# Designing a minibinder for a DUF1367 domain-containing protein

The target is a DUF1367 domain-containing protein from Burkholderiales.

Target sequence: MTRIALRKDETGKLAGLTEADRRAFQRFKRKLENLPFGATITFEHRFPRSGKFHRLHFAMLGVVFDNQEQFTDPEDLRKWIEVGAGHCQLVPGPDGKPVALPKSVAYDSLDDAEFYEHHIKVLAFLRSRRATRFLWPAVDDEAAAAAVEGILQEFGA

Starting binder sequence: MSRRVRYIFVFLVEKDGRKMIEVIEIKAYESDDVDELQERALREAKEKLKERGFKDYEIRLVYRRRVILD

Structure prediction before any mutation:
Amino acid sequence: MTRIALRKDETGKLAGLTEADRRAFQRFKRKLENLPFGATITFEHRFPRSGKFHRLHFAMLGVVFDNQEQFTDPEDLRKWIEVGAGHCQLVPGPDGKPVALPKSVAYDSLDDAEFYEHHIKVLAFLRSRRATRFLWPAVDDEAAAAAVEGILQEFGA
Amino acid sequence: MSRRVRYIFVFLVEKDGRKMIEVIEIKAYESDDVDELQERALREAKEKLKERGFKDYEIRLVYRRRVILD
């Protein structure tokens, strides 16, 4: 699969990011011009999210991971949080009952506003009694809530 | 007249780029001096860290919560 990185230039037009991307984009555009009537193409695209806010969000999840023992793999914690925050899809399970799966591609497909809305839902989920009781089952509700607030407030929450 | 309360102090402990929390609970009365209770909580947090062999860390209060027991 050929990847072409594009950048919107000062005139509002898309151009290849590197010289190689420019040549690849020119070749792609010529292929489009030469498509016969009724022909179809498929392509895949991604829009990058804000790097600074993205790093803040995942740094926050990292501190949550470092201060709990229910998960030994940070990706498992991240997926659990995504489902709890509602960033998931329902699919039929093997028994026909709905199962929530995290949208693992969604971070690459979310724009800045959608990612911010997701971040807010993650904060709400992490503050929930369901989440705090699961992450810190050995402490009472008030101590678990305080621990979460201590972590989240370091990241502007 | 003064209600019984529980203070929950959350300290952030930073060492070598890693961040950890220490949670200290102190039972007190609503009329007690919270600044004095906070200094007690900080000492307790430092003692717990010392028992675990921690050295050369930064520690600060990041959250405090009061829970009324009556």
């Amino acid at each position: 699969m050929t990847r072409i990185a594009l950048r919107k230039d000062e005139t509002g037009k898309l151009a290849g990011l590197t010289e190689a991307d420019r040549r690849a984009f020119q070749r792609f555009k010529r292929k489009l011009e030469n498509l016969p009537f009724g022909a179809t193409i498929t392509f895949e695209h991604r829009f990058p999210r804000s790097g600074k806010f993205h790093r803040l969000h995942f740094a926050m999840l990292g501190v949550v991971f470092d201060n709990q023992e229910q998960f030994t793999d940070p990706e498992d914690l991240r997926k659990w949080i995504e489902v709890g925050a509602g960033h998931c899809q329902l699919v039929p399970g093997p028994d026909g009952k709905p199962v929530a799966l995290p949208k693992s591609v969604a971070y690459d497909s979310l724009d800045d506003a959608e990612f911010y809305e997701h971040h807010i839902k993650v904060l709400a989920f992490l503050r929930s009694r369901r989440a705090t009781r699961f992450l810190w089952p050995a402490v009472d509700d008030e101590a678990a809530a305080a621990a979460v607030e201590g972590i989240l407030q370091e990241f502007g929450a | 007249m003064s209600r019984r309360v529980r203070y929950i102090f959350v300290f952030l402990v930073e060492k070598d780029g890693r961040k950890m929390i220490e949670v200290i609970e102190i039972k007190a009365y609503e009329s007690d001096d919270v600044d004095e209770l906070q200094e007690r909580a900080l000492r307790e947090a430092k003692e717990k860290l010392k028992e675990r062999g921690f050295k050369d860390y930064e520690i600060r209060l990041v959250y405090r919560r009061r829970v009324i027991l009556d």

All structures and outcomes here are computed rather than measured, so every effect on binding is at best a reasonable guess.

## The binder's strands and their charged residues

The first candidate combines Arg6Met and Ile21Val and is inferior by the score to the starting design, which remains the parent for further edits. In the parent, Arg6 on strand 1 forms a salt bridge with target Asp140. Ile21 on strand 2 makes a backbone hydrogen bond to target Asn67 and rests against Asn67, Ala147 and Ile151. Methionine has no charge and valine is shorter, so either could be responsible, but the candidate cannot be placed reliably on the target.

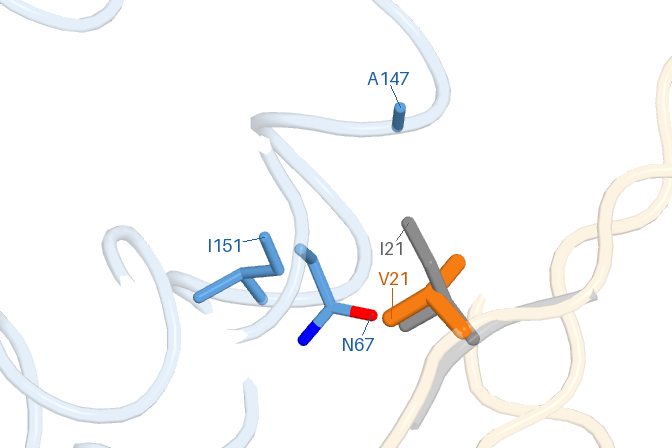
Ile21Val laid onto the parent's pose near target Asn67, Ala147 and Ile151, with the old side chain gray, the new one orange and target residues blue. Only one of the repeated predictions is pictured each time, with dashes for its possible hydrogen bonds; the description keeps to bonds found in a majority of the models.

Together, Arg18His, Lys19Val, Arg60Gly and Arg65Glu are predicted to destabilize the complex, and they are dropped. The parent's Arg18 grazes target Asp66, while Lys19 contacts target Val63 and Asn67. On strand 3, Arg60 and Arg65 form salt bridges with target Glu154 and Glu142, respectively. The candidate's binding mode is uncertain, but removing so much positive charge plausibly suits this acidic surface poorly.

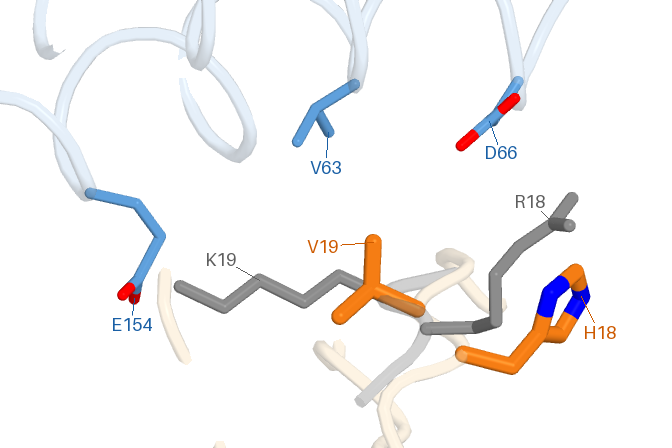
Lys19Val and Arg18His laid onto the parent's pose, with target Val63, Asp66 and Glu154.

## The face of the target helix around Ala146

With Tyr63His, the binder is predicted to bind more tightly, and this candidate becomes the parent. On strand 3, tyrosine lies against target Ala146, Glu149 and Gln153. Histidine keeps Ala146 and Glu149 but touches Gly150 in place of Gln153, and binder Arg65 gains contact with target Ala145 and Ala146. The smaller ring may let the strand settle differently in this parent.

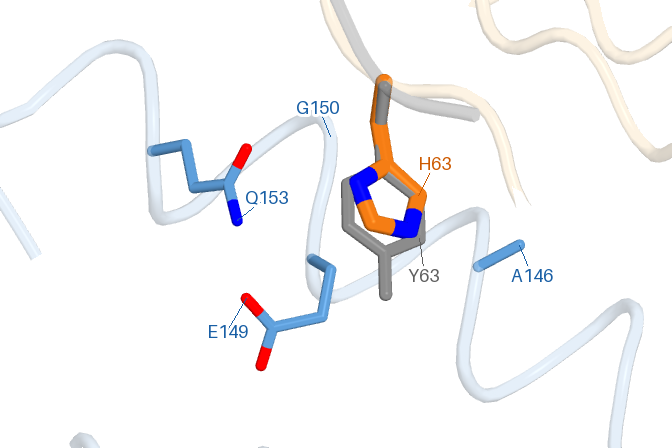
Tyr63His beside target Ala146, Glu149, Gly150 and Gln153.

Val23Leu is predicted to stabilize the complex and is carried forward. Valine on strand 2 only brushes target Ala147, whereas leucine fits against both Ala143 and Ala147. Binder Lys19 also recovers its backbone hydrogen bond to target Asn67. Alanines project little from a helix, so leucine's extra reach probably helps it cover this nonpolar patch.

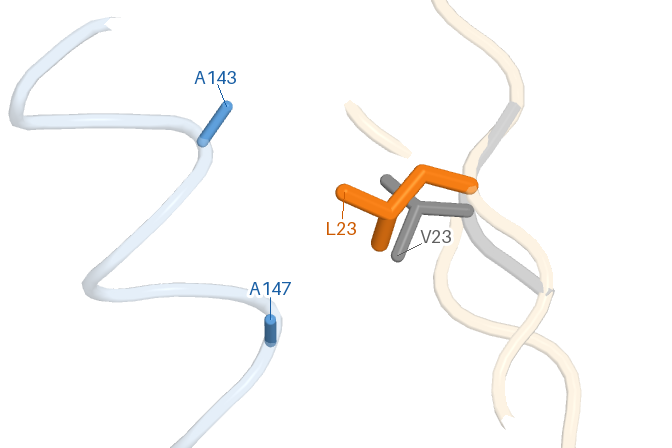
Val23Leu with target Ala143 and Ala147.

The pair Ile8His and Arg65Tyr is far inferior by the score and is discarded. The parent's Ile8, on strand 1, covers target Glu142, Ala143 and Ala146, while Arg65 pairs with Glu142 and leans on Ala145 and Ala146. No dependable arrangement emerges for the candidate. A polar ring over the alanines and the removal of a charge partner are both plausible causes.

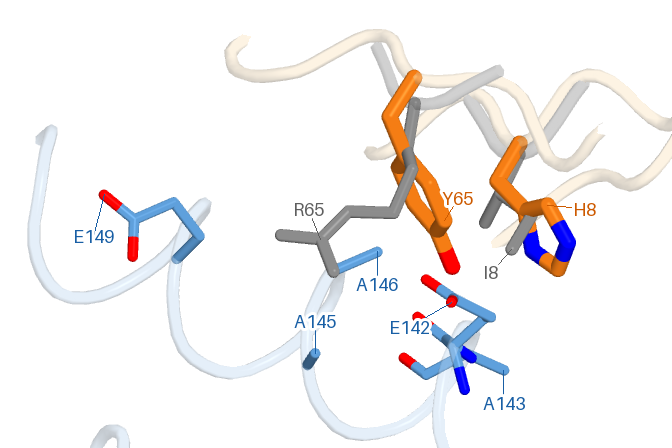
Arg65Tyr and Ile8His laid onto the parent's pose, near target Glu142, Ala143, Ala145, Ala146 and Glu149.

A candidate carrying Ile21Val, Glu22Arg, Leu23Val and Glu47Arg is predicted to bind much more weakly, so the parent stands. Val21 retains isoleucine's contacts with target Asn67 and Ile151, but Val23 loses target Ala143 and only skims Ala147. Binder Val10 gains Ala147, and Arg65 loses Ala146. Positions 22 and 47 have no lasting target contact before or after. Undoing Leu23 likely contributes, though the other edits may add to the loss.

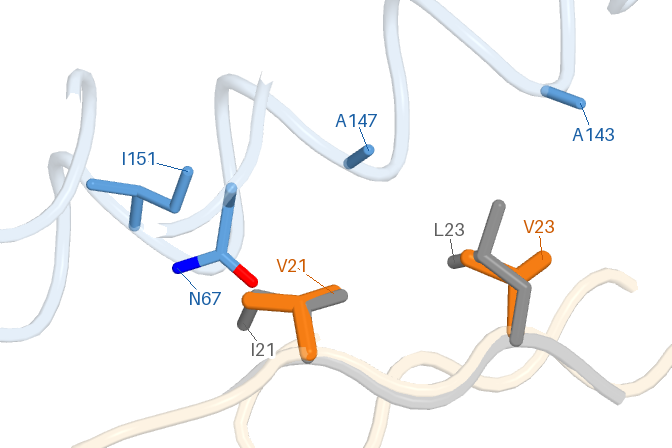
Ile21Val and Leu23Val with target Asn67, Ala143, Ala147 and Ile151.

## The edges of the interface

Leu12Met with Asp35Glu is superior by the score, and both edits pass into the parent. Methionine on strand 1 lies against target Glu154, as leucine does, and position 35 in the binder's helix has no persistent target contact. Binder Glu14 comes near Glu154, a normally unfavorable pairing of like charges. These contacts do not explain the gain.

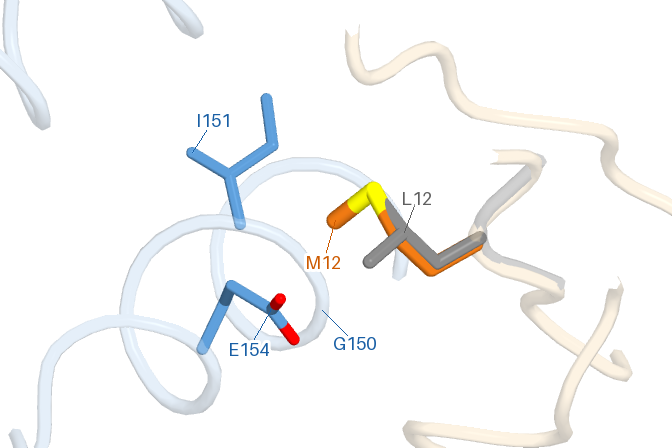
Leu12Met near target Gly150, Ile151 and Glu154.

Arg66Met leaves predicted binding essentially unchanged and is not adopted. Neither side chain at this strand 3 position engages the target consistently, which may explain why the charge is dispensable.

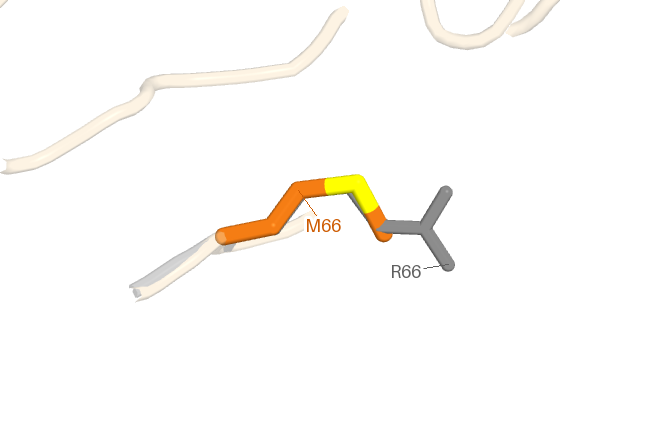
Arg66Met, with no target residue close enough to be drawn.

Combining Arg6Asp, Leu23Phe, Glu25Lys and Val62Ala is predicted to destabilize the complex greatly, and none is kept. Asp6 gives up the salt bridge to target Asp140, while Lys25 forms one where Glu25 presents a like charge. Phe23 contacts target Val139 and Ala143 but leaves Ala147, which binder Val10 now touches. Ala62 still meets target Gly150. The relocated salt bridge does not rescue this combination, though no single edit can be blamed.

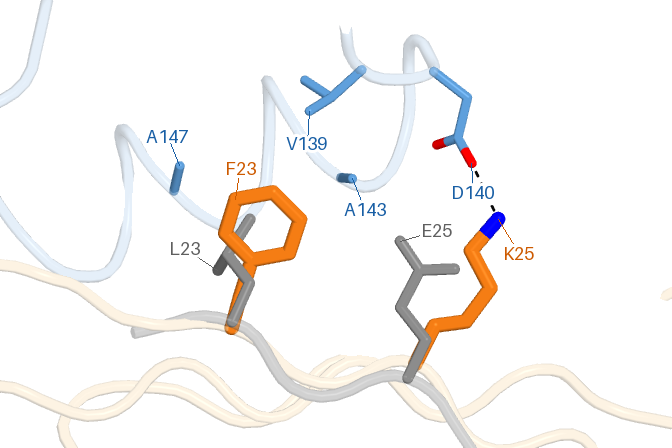
Leu23Phe and Glu25Lys with target Val139, Asp140, Ala143 and Ala147.

## Around target Asn67, Gly150 and Glu154

On its own, Ile21Ala is predicted to bind more weakly, and the parent keeps isoleucine. The backbone hydrogen bond to target Asn67 survives, but the packing against Asn67 and Ile151 disappears. Binder Met12 picks up Ile151, and Glu14 moves away from target Glu154, apparently without compensating. This suggests that position 21 needs nonpolar bulk as well as its backbone bond.

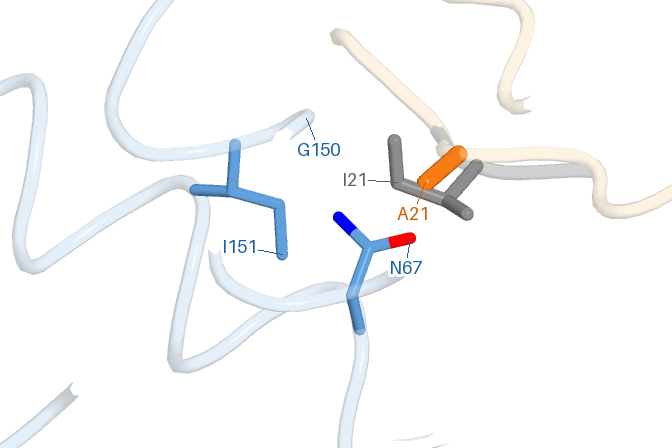
Ile21Ala near target Asn67, Gly150 and Ile151.

By the score, Arg6Lys with Met12His is far inferior, and the parent stays. Arg6 and Met12 contact target Asp140 and Glu154, respectively, but the candidate's position is too uncertain to assign new contacts. Lysine preserves the positive charge, so the cause may be arginine's particular reach and hydrogen bonding, the polar ring at position 12, or both.

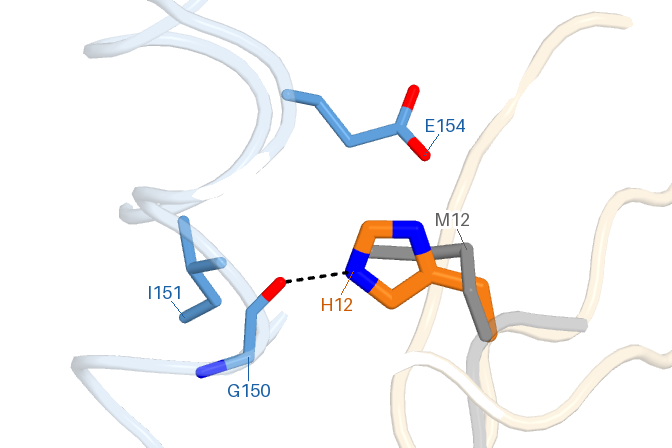
Met12His near target Gly150, Ile151 and Glu154.

Ile21Leu, Phe54Ile, Val62Ser and Asp70Ser are jointly predicted to stabilize the complex, giving a new parent. Leu21 keeps isoleucine's contacts and adds target Ala147. Ser62 stays against target Gly150 and hydrogen bonds to its backbone, which is accessible because glycine has no side chain. Loop positions 54 and 70 make no regular target contact.

Elsewhere, binder Val10 reaches Gly150 and His63 hydrogen bonds to target Gln153, while binder Glu14 and Lys19 draw away from target Glu154. A closer fit around Gly150 is a reasonable explanation, but the credit belongs to the whole set.

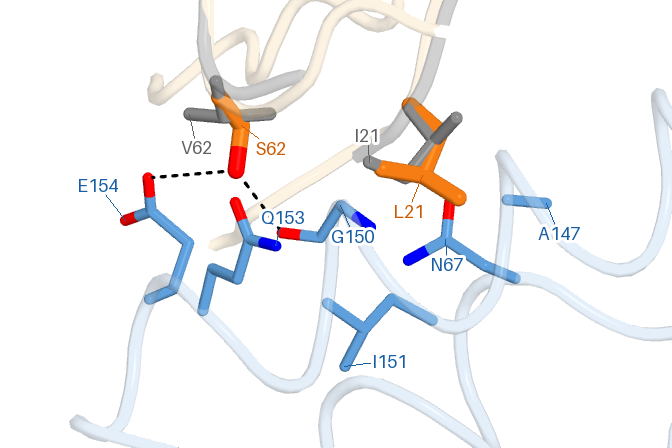
Ile21Leu and Val62Ser with target Asn67, Ala147, Gly150, Ile151, Gln153 and Glu154.

With Arg6Met and Leu21Val, the binder is predicted to bind much more weakly, so both are rejected. As in the first candidate, this pairing yields no trustworthy placement. It removes the charge facing target Asp140 and shortens the side chain facing target Asn67, Ala147 and Ile151, and again the effects cannot be separated.

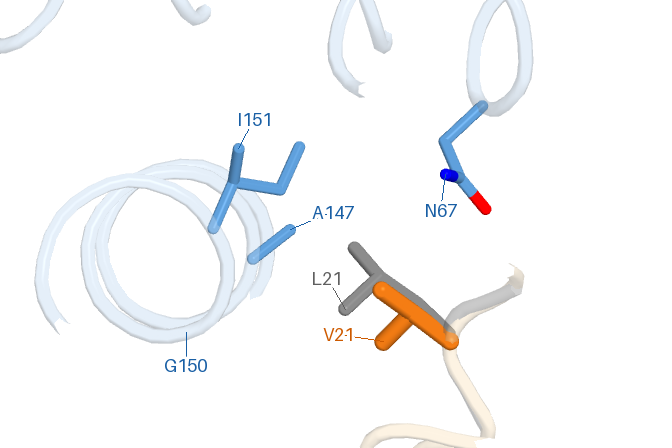
Leu21Val laid onto the parent's pose, with target Asn67, Ala147, Gly150 and Ile151.

Ser62Asn is predicted to destabilize the complex, and serine is retained. Asparagine preserves both the packing and the hydrogen bond at target Gly150 and adds a bond to target Glu154, while binder Leu21 gains Gly150. However, binder Ile8 loses target Ala146, Val10 loses Gly150, and His63 loses its bond to target Gln153. Binder Glu14 also approaches Glu154 again. The larger side chain seems to disturb the surrounding fit by more than its new bond repays.

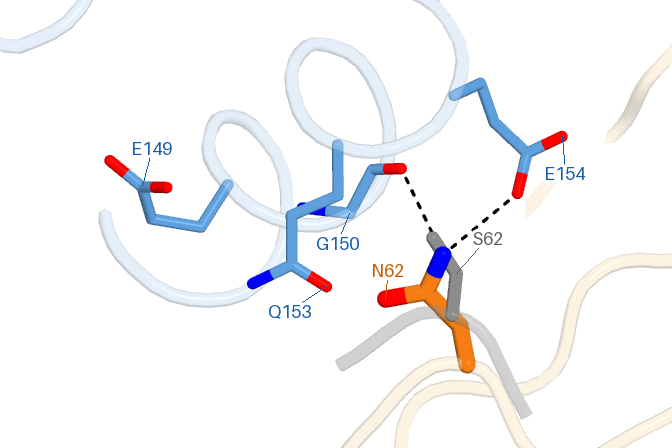
Ser62Asn near target Glu149, Gly150, Gln153 and Glu154.

Arg60Lys is about level by the score, and the parent keeps arginine. Lysine maintains the salt bridge to target Glu154, although binder Glu25 comes close to the like-charged target Asp140. Either positive side chain appears adequate here.

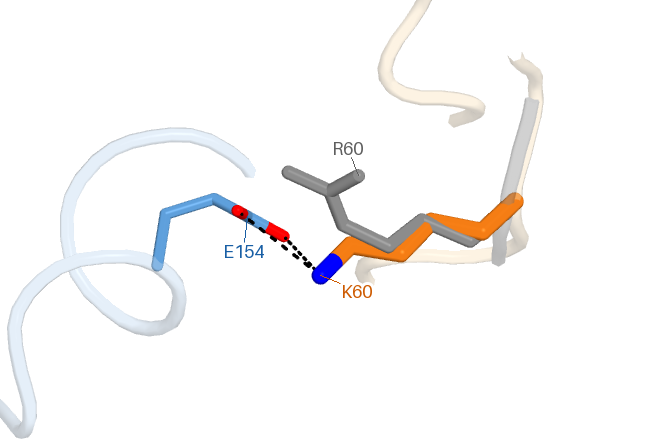
Arg60Lys with target Glu154.

Leu21Ile with His63Tyr is predicted to bind about as tightly as the parent, which stays in place. Ile21 makes the same contacts as leucine. Tyr63 keeps target Ala146 and Glu149 and trades the hydrogen bond to Gln153 for packing against Gly150 and Gln153, while binder Arg65 loses Ala146. Both starting residues are tolerated together, so histidine's earlier advantage may depend on its surroundings.

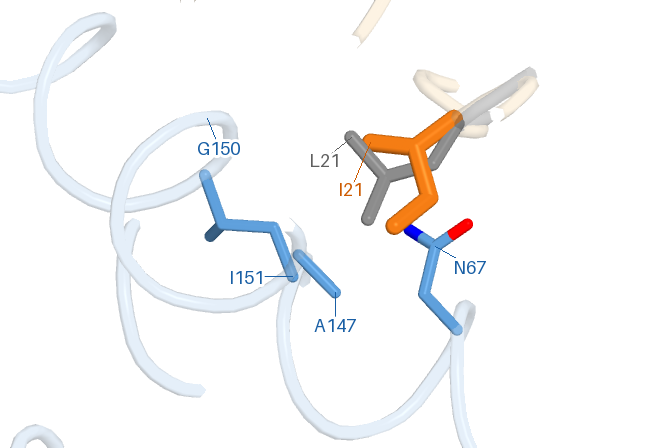
Leu21Ile with target Asn67, Ala147, Gly150 and Ile151.

## The whole interface

The best design carries Leu12Met, Ile21Leu, Val23Leu, Asp35Glu, Phe54Ile, Val62Ser, Tyr63His and Asp70Ser. It is far superior to the start by the score, and its interface is predicted with confidence.

Final binder sequence: MSRRVRYIFVFMVEKDGRKMLELIEIKAYESDDVEELQERALREAKEKLKERGIKDYEIRLSHRRRVILS

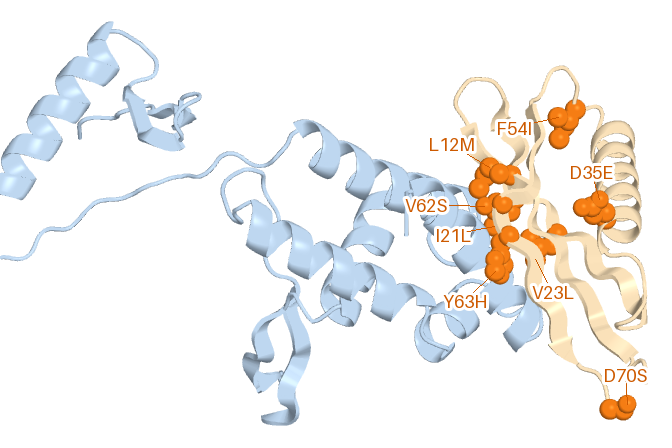
The final complex, with the target pale blue, the binder pale orange and side chains that differ from the start shown as orange spheres.

The predictions favor a nonpolar center laid over the target helix bearing Ala143, Ala146, Ala147, Gly150 and Ile151. The binder supplies Ile8 and Val10, leucine at 23, and leucine or isoleucine at 21, with Met12 beside target Glu154. Small, polar Ser62 suits the exposed backbone of Gly150, and a histidine or tyrosine ring at 63 lies along Ala146, Glu149 and Gln153. The backbone at binder positions 19 and 21 bonds to target Asn67.

Around this center, the predictions favor positive charge. Binder Arg6 pairs with target Asp140, Arg18 with Asp66, Arg65 with Glu142, and Lys19 and Arg60 with Glu154, where lysine also serves at 60. Every candidate that replaces Arg6 or Arg65 fares worse, although always alongside other edits.

The clearest choices to avoid are alanine at 21, valine at 23 and asparagine at 62. With less certainty, the predictions also disfavor valine at 21, phenylalanine at 23, histidine at 8 or 12, and stripping positive charge from the rim.